Shaping a minibinder for an LpdD-like protein from Bilophila

The target is a Bilophila protein with an LpdD-like, chaperone-like domain, and the sequence used here may cover only that domain. Its binding site comprises a strand near the start of the chain and a helix near the end.

Target sequence: MIGDATLTRLVRGKEIVLNARRQGGDCLLSVTGGDAPHIGAAALCADGEIRRLDRNGHREGELAAELAERAASKLGCCVCAVCGIHFDGISRAEIASVVAAVRDMADTWLGSASHH

Starting binder, 70 residues: DNYEVILVNLGYDPANDAEIKRLIREAIERTGGRAEAMVRLLARLLERNGFAAIHDPQGKILRLFFEKVQ

Predicted starting complex, target first:
């Protein structure tokens, strides 16, 4: 069973953290990173429907929705994902690296049952 | 070096945060931040401090899974 975990990856010298918490049969995901962790977007995937709120930008909302959908599909439950990643002066290449790191951590977490 | 590191704390318990942060810092300091050496040392440090640890590299991504024993 895929359970609680905290995943950390260093990207260009800065931490990106994915935190996964089971809430009964459901799941809360938090992705934070960079110079000022915050809530930039949230997505809820429930009953095959995604609802999303973007505070700071489209990219965080897309990432939150992707994570909620992937986890909900794999776990068969409701998932709420929040993303808040901020780096001062981040370049487009660095943004792509951050997104890839988050996806890698999500892949790792969703495959973690094989390590029991 | 081009290795990326993912540290995976399974069965996360915030009571262990300070200990885990200390072990990570020690592993980085003693290895100069060299990814493969740091992960191998961190695994040993974790095992000495009551964690089970599995080093599971995948290409350029060094993954270390660990969980408090008990």
């Amino acid at each position: 069973m895929i359970g609680d975990a905290t995943l950390t990856r260093l990207v260009r010298g800065k931490e990106i953290v994915l935190n996964a918490r089971r809430q009964g049969g459901d799941c809360l995901l938090s992705v934070t990173g960079g110079d000022a962790p915050h809530i930039g977007a949230a997505a809820l995937c429930a009953d095959g429907e995604i609802r999303r709120l973007d505070r700071n930008g489209h990219r965080e909302g897309e990432l939150a929705a992707e994570l909620a959908e992937r986890a909900a599909s794999k776990l068969g439950c409701c998932v709420c994902a929040v993303c808040g990643i901020h780096f001062d002066g981040i370049s487009r290449a660095e943004i792509a690296s951050v997104v890839a790191a988050v996806r890698d951590m999500a892949d790792t977490w969703l495959g973690s049952a094989s390590h029991h | 070096d081009n290795y990326e590191v993912i540290l995976v704390n399974l069965g996360y318990d915030p009571a262990n945060d300070a200990e885990i942060k200390r072990l990570i810092r020690e592993a980085i300091e003693r290895t100069g931040g060299r990814a493969e050496a740091m992960v191998r040392l961190l695994a040993r440090l974790l095992e000495r401090n009551g964690f089970a640890a599995i080093h599971d590299p995948q290409g350029k991504i060094l993954r270390l899974f660990f969980e408090k024993v008990q």

The structures and effects on binding described here are a computer model's presumably sensible guesses, and none has been measured.

At the start, the binder's L7, N9 and G11 form backbone hydrogen bonds with target T8, T6 and D4, laying strand against strand. Each step makes replacements in the best binder so far, called the reference.

What follows from I to E at position 6, I to L at position 54 and V to I at position 69? Only binder I6, on the first strand, has steady contacts, with target L7, R9, D104 and M105. The set is expected to reduce affinity sharply and is dropped. No reliable bound arrangement emerges, so the loss cannot be traced to one replacement.

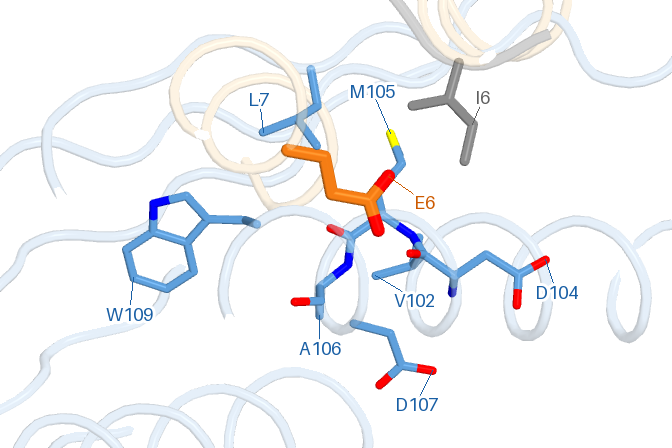
I to E at position 6, overlaid on the earlier pose near target L7, D104 and M105, with the old side chain gray, the new one orange and target residues blue. Each close-up shows one of several predicted models, with close polar atoms joined by dashes; only those that persist from model to model count as bonds in the text.

What does V to I at position 69 do alone? This binder loop residue has no lasting contact with the target. Predicted affinity is essentially unchanged, and the reference stays. Isoleucine finds no partner either, suggesting that the previous loss involved the other replacements.

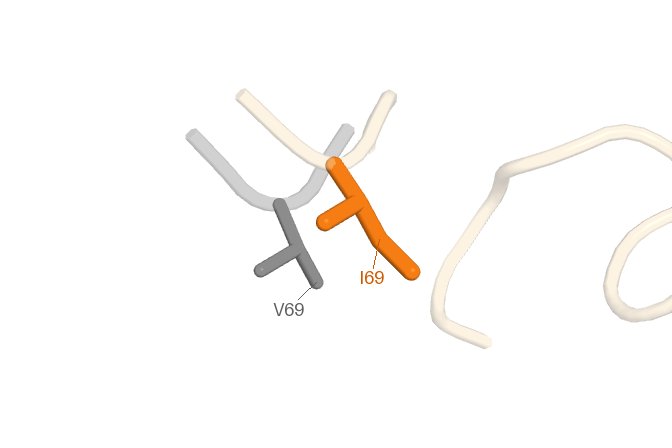
V to I at position 69, with no target residue near enough to draw.

How does the first strand take E to Q at position 4, N to Q at position 9 and L to M at position 10? Binder E4 forms a salt bridge with target R9, N9 pairs with target T6, and L10 grazes target D4, A5 and S112. These replacements are expected to reduce affinity and are discarded. The variant cannot be placed confidently, though losing the salt bridge may contribute.

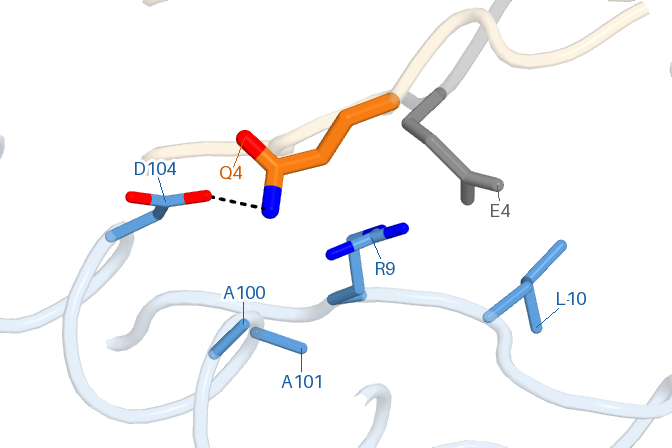
E to Q at position 4, near target R9 and D104.

What about N to R at position 9, where the binder's backbone bonds to target T6? This is expected to enhance affinity, and it becomes the reference. Arginine keeps the bond and also lies against T6, while binder Y12 shifts from target T6 to D4. The longer side chain probably helps by covering more of the target strand.

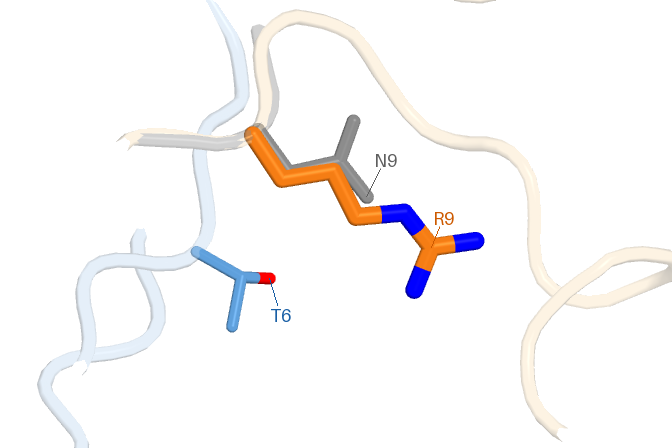
N to R at position 9, beside target T6.

What happens with Y to D at position 12? The binder's loop tyrosine rests against target D4 and R21 and hydrogen bonds to the latter. The replacement is expected to reduce affinity greatly, so tyrosine stays. Aspartate loses R21 and sits beside D4, and binder R9 loses its packing against target T6. Repulsion between the acids probably compounds the loss of the ring.

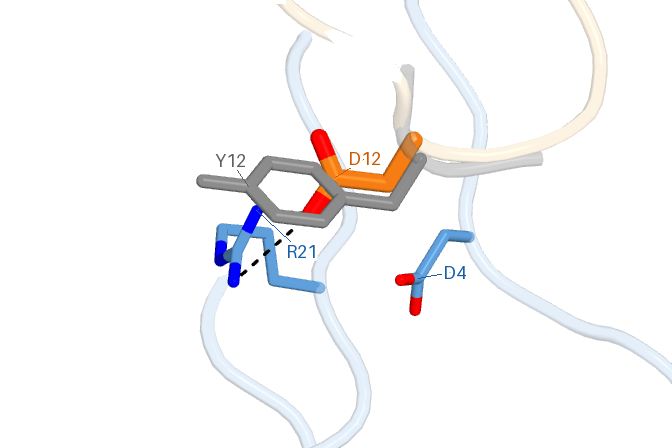
Y to D at position 12, with target D4 and R21.

How do I to E at position 6, L to I at position 7 and D to E at position 56 fare together? Binder I6 touches target L7, D104 and M105, binder L7 pairs with target T8, and binder D56 hydrogen bonds to target H115. The combination is expected to enhance affinity and is carried forward.

Binder E6 now forms a salt bridge with target R9, hydrogen bonds to T108 and touches M105. Binder I7 keeps the backbone bond, while E56 has no steady partner. Binder I28 also reaches target L10, and binder R63 bonds to target T108. These polar partners plausibly suit glutamate, but it also appeared in the first step, so its effect seems to depend on the accompanying replacements.

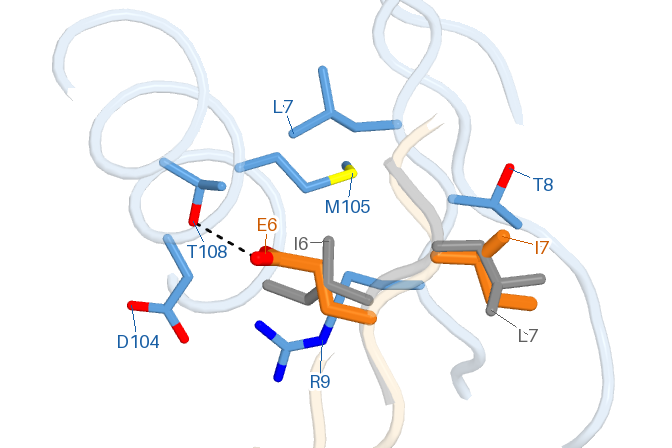
I to E at position 6 and L to I at position 7, with target T8, R9, M105 and T108.

What if V to I at position 5 accompanies two reversals, E to I at position 6 and I to L at position 7? Binder V5 only brushes the target strand, E6 holds target R9 and T108, and I7 pairs with target T8. This is expected to reduce affinity, leaving the reference in place. Binder I6 contacts only target D104, and binder I28 loses target L10. Since binder E56 remains, the earlier gain more likely came from position 6 or 7.

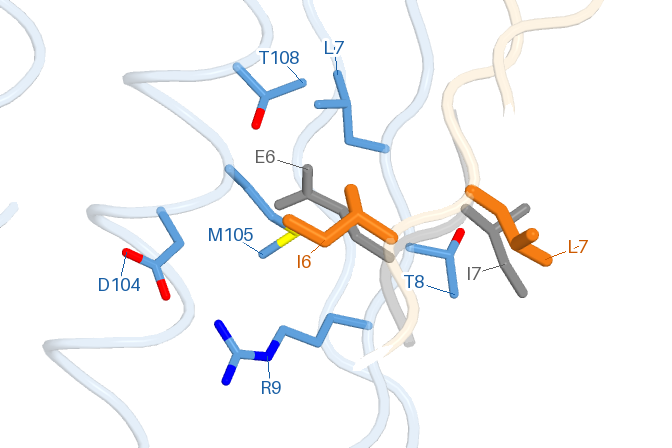
E to I at position 6 and I to L at position 7, with target T8, R9, D104 and T108.

What comes of L to Y at position 10, E to Y at position 36 and F to Q at position 65? Binder L10 skims target D4 and A5, F65 skims target T108 and S112, and E36 has no steady contact. Together they are expected to enhance affinity, giving a new reference. Binder Y10 settles against target A5 and S112, although E6 loses target M105. Neither Y36 nor Q65 engages the target, so a ring spanning its strand and helix is the likeliest explanation, though it is not tested alone.

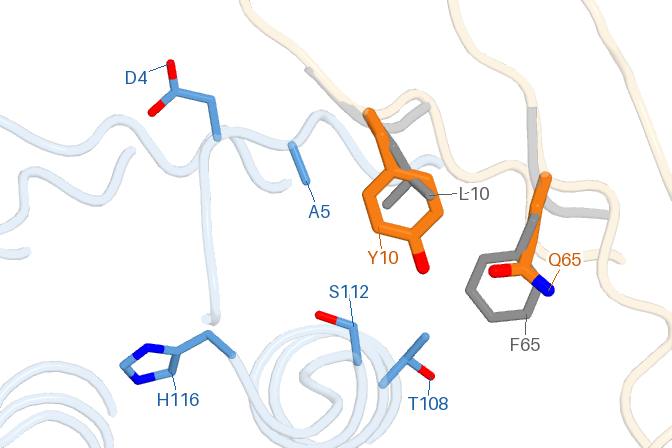
L to Y at position 10 and F to Q at position 65, with target A5, T108 and S112.

What is the effect of I to L at position 7, R to E at position 25 and R to E at position 63? Binder I7 pairs with target T8, R25 grazes target E15, and R63 hydrogen bonds to target T108. A large reduction in affinity is expected, and none is kept. Binder L7 retains the pairing, but E63 loses its hydrogen bond, E25 has no partner, and I28 leaves target L10. The lost contacts may matter, as may added negative charge near the target's acids.

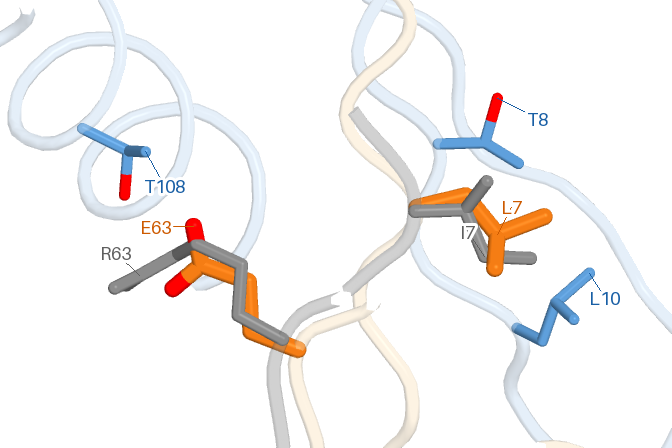
I to L at position 7 and R to E at position 63, with target T8, L10 and T108.

How about E to M at position 6, I to T at position 7 and I to V at position 28? Binder E6 bonds to target R9 and T108, I7 pairs with target T8, and I28 leans on target L10. The set is expected to reduce affinity and is left behind. Methionine touches target R9, D104, M105 and T108, and threonine adds a hydrogen bond to T8, but valine scarcely reaches L10. The gains apparently do not repay the lost salt bridge and the hydrogen bonds that binder E6 and R63 made to T108.

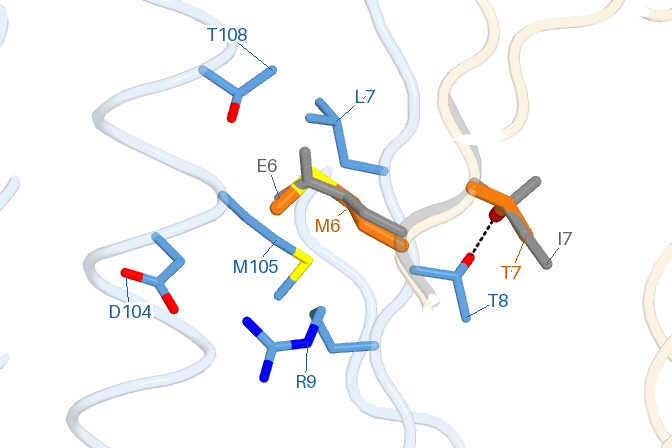
E to M at position 6 and I to T at position 7, with target T8, R9, M105 and T108.

What does Y to R at position 10 do, where the binder's ring lies against target A5 and S112? It is expected to reduce affinity, so tyrosine remains. Arginine makes only glancing contact with target D4, A5, T108 and W109. A flexible, charged chain probably covers this patch of small residues less well than a flat ring.

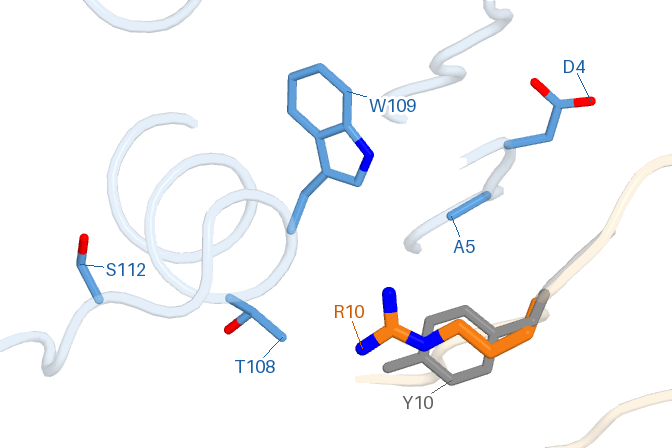
Y to R at position 10, with target A5, W109 and S112.

Where do I to L at position 7, Y to K at position 10 and Y to F at position 12 lead? Binder I7 pairs with target T8, Y10 covers target A5 and S112, and Y12 meets target D4 and R21. They are expected to reduce affinity steeply and are set aside. Leucine and phenylalanine preserve their positions' contacts, whereas lysine merely brushes target D4. Losing the ring at position 10 probably contributes, but the contacts do not explain the full drop.

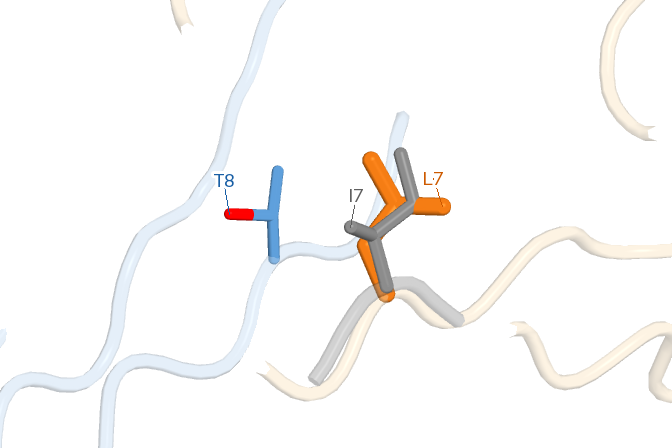
I to L at position 7, beside target T8.

What results from E to N at position 4, Y to R at position 12 and R to L at position 63? Binder E4 forms a salt bridge with target R9, Y12 touches target D4 and R21, and R63 bonds to target T108. Much lower affinity is expected, and the reference holds. Binder R12 gains a salt bridge to target D4 and a bond to the backbone of target R22, but lies near the positive R21. That repulsion, with the bonds lost at positions 4 and 63, may outweigh the gains.

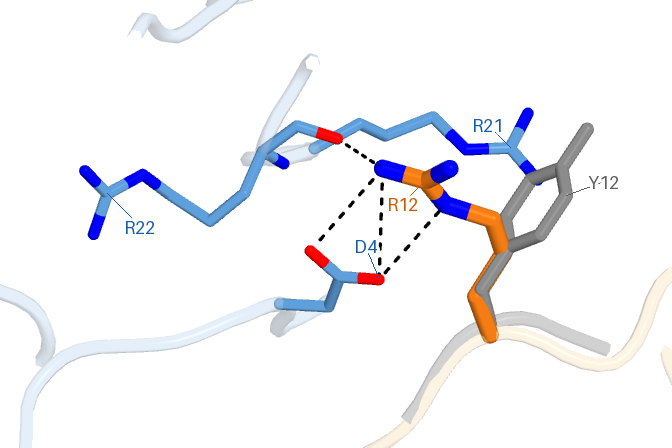
Y to R at position 12, with target D4, R21 and R22.

How does the binder respond to R to G at position 9, M to E at position 38 and R to P at position 63? The old residues contact target T6, L10 and T108, respectively. This step is expected to reduce affinity severely and is not adopted. No dependable complex is predicted. Glycine and proline often destabilize strands, and glutamate is a poor partner for leucine, so any of them could contribute.

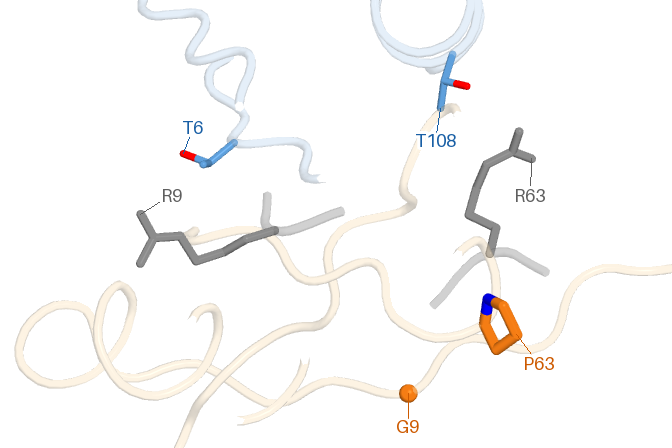
R to G at position 9 and R to P at position 63, overlaid on the earlier pose with target T6 and T108.

What about I to R at position 7, whose backbone pairs with target T8? This single replacement is expected to reduce affinity greatly, and isoleucine stays. The binder's placement becomes uncertain. Arginine could make the same backbone bond, so the branched, nonpolar isoleucine may be supporting the strand or the binder's own packing.

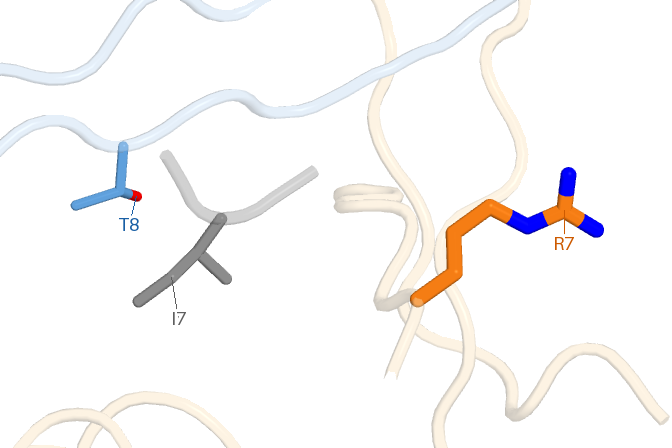
I to R at position 7, overlaid on the earlier pose beside target T8.

What follows from R to P at position 9, Y to W at position 12 and I to M at position 24? Binder R9 pairs with target T6, Y12 meets target D4 and R21, and I24 grazes target E15. Predicted affinity falls sharply, and the variant is dropped. There is no trustworthy pose to inspect, but proline lacks the backbone hydrogen used in strand pairing, making it a plausible cause.

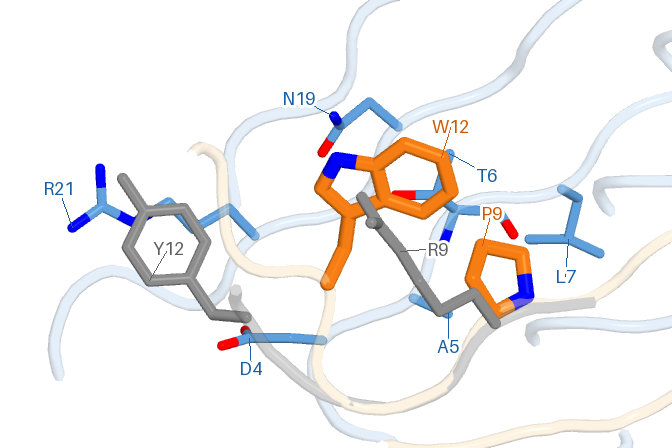
R to P at position 9 and Y to W at position 12, overlaid on the earlier pose with target D4, T6 and R21.

What do Y to F at position 12, I to R at position 24 and R to A at position 63 bring? Binder Y12 touches target D4 and R21, I24 lies lightly against target E15, and R63 bonds to target T108. They are expected to reduce affinity strongly and are not kept. The bound arrangement is unresolved, though alanine cannot make the side-chain bond to T108, and a new charge might disturb the binder's first helix.

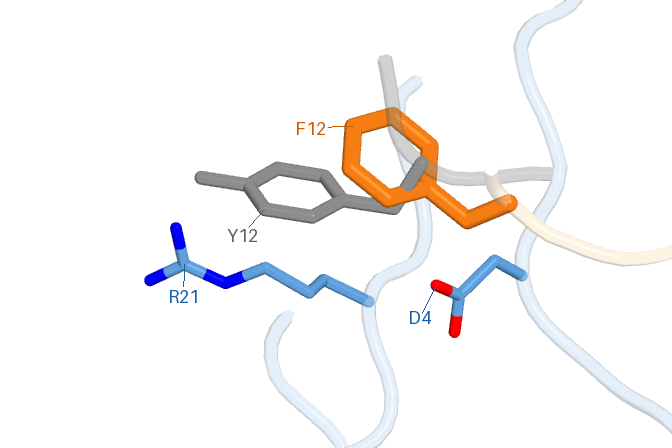
Y to F at position 12, with target D4 and R21.

The best design overall is the reference from the eighth step, carrying E6, I7, R9, Y10, Y36, E56 and Q65. Its interface is confidently modelled, and its expected affinity is far above that of the start.

Final binder: DNYEVEIVRYGYDPANDAEIKRLIREAIERTGGRAYAMVRLLARLLERNGFAAIHEPQGKILRLQFEKVQ

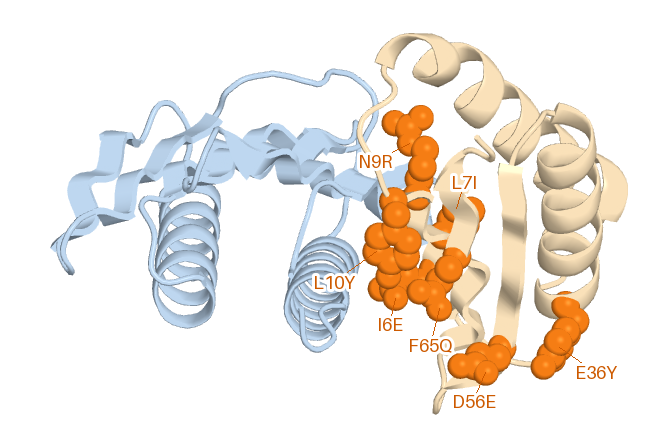
The final complex, with the target pale blue, the binder pale orange and side chains that differ from the start as orange spheres.

The predictions favor a binder whose positions 7, 9 and 11 pair through the backbone with target T8, T6 and D4, with binder V8 against target L7. Along this stretch they prefer isoleucine at 7, a long arginine at 9, a tyrosine at 10 over target A5 and S112, and another at 12 against target D4 and R21. With less certainty, since these positions changed only in groups, they favor acids at 4 and 6 for target R9, hydrogen bonds from binder E6 and R63 to target T108, and nonpolar side chains at 28 and 38 for target L10. They disfavor proline or glycine within the strands, charged residues at 7, 10 or 12, and giving up the polar bonds to target R9 and T108 for more nonpolar contact.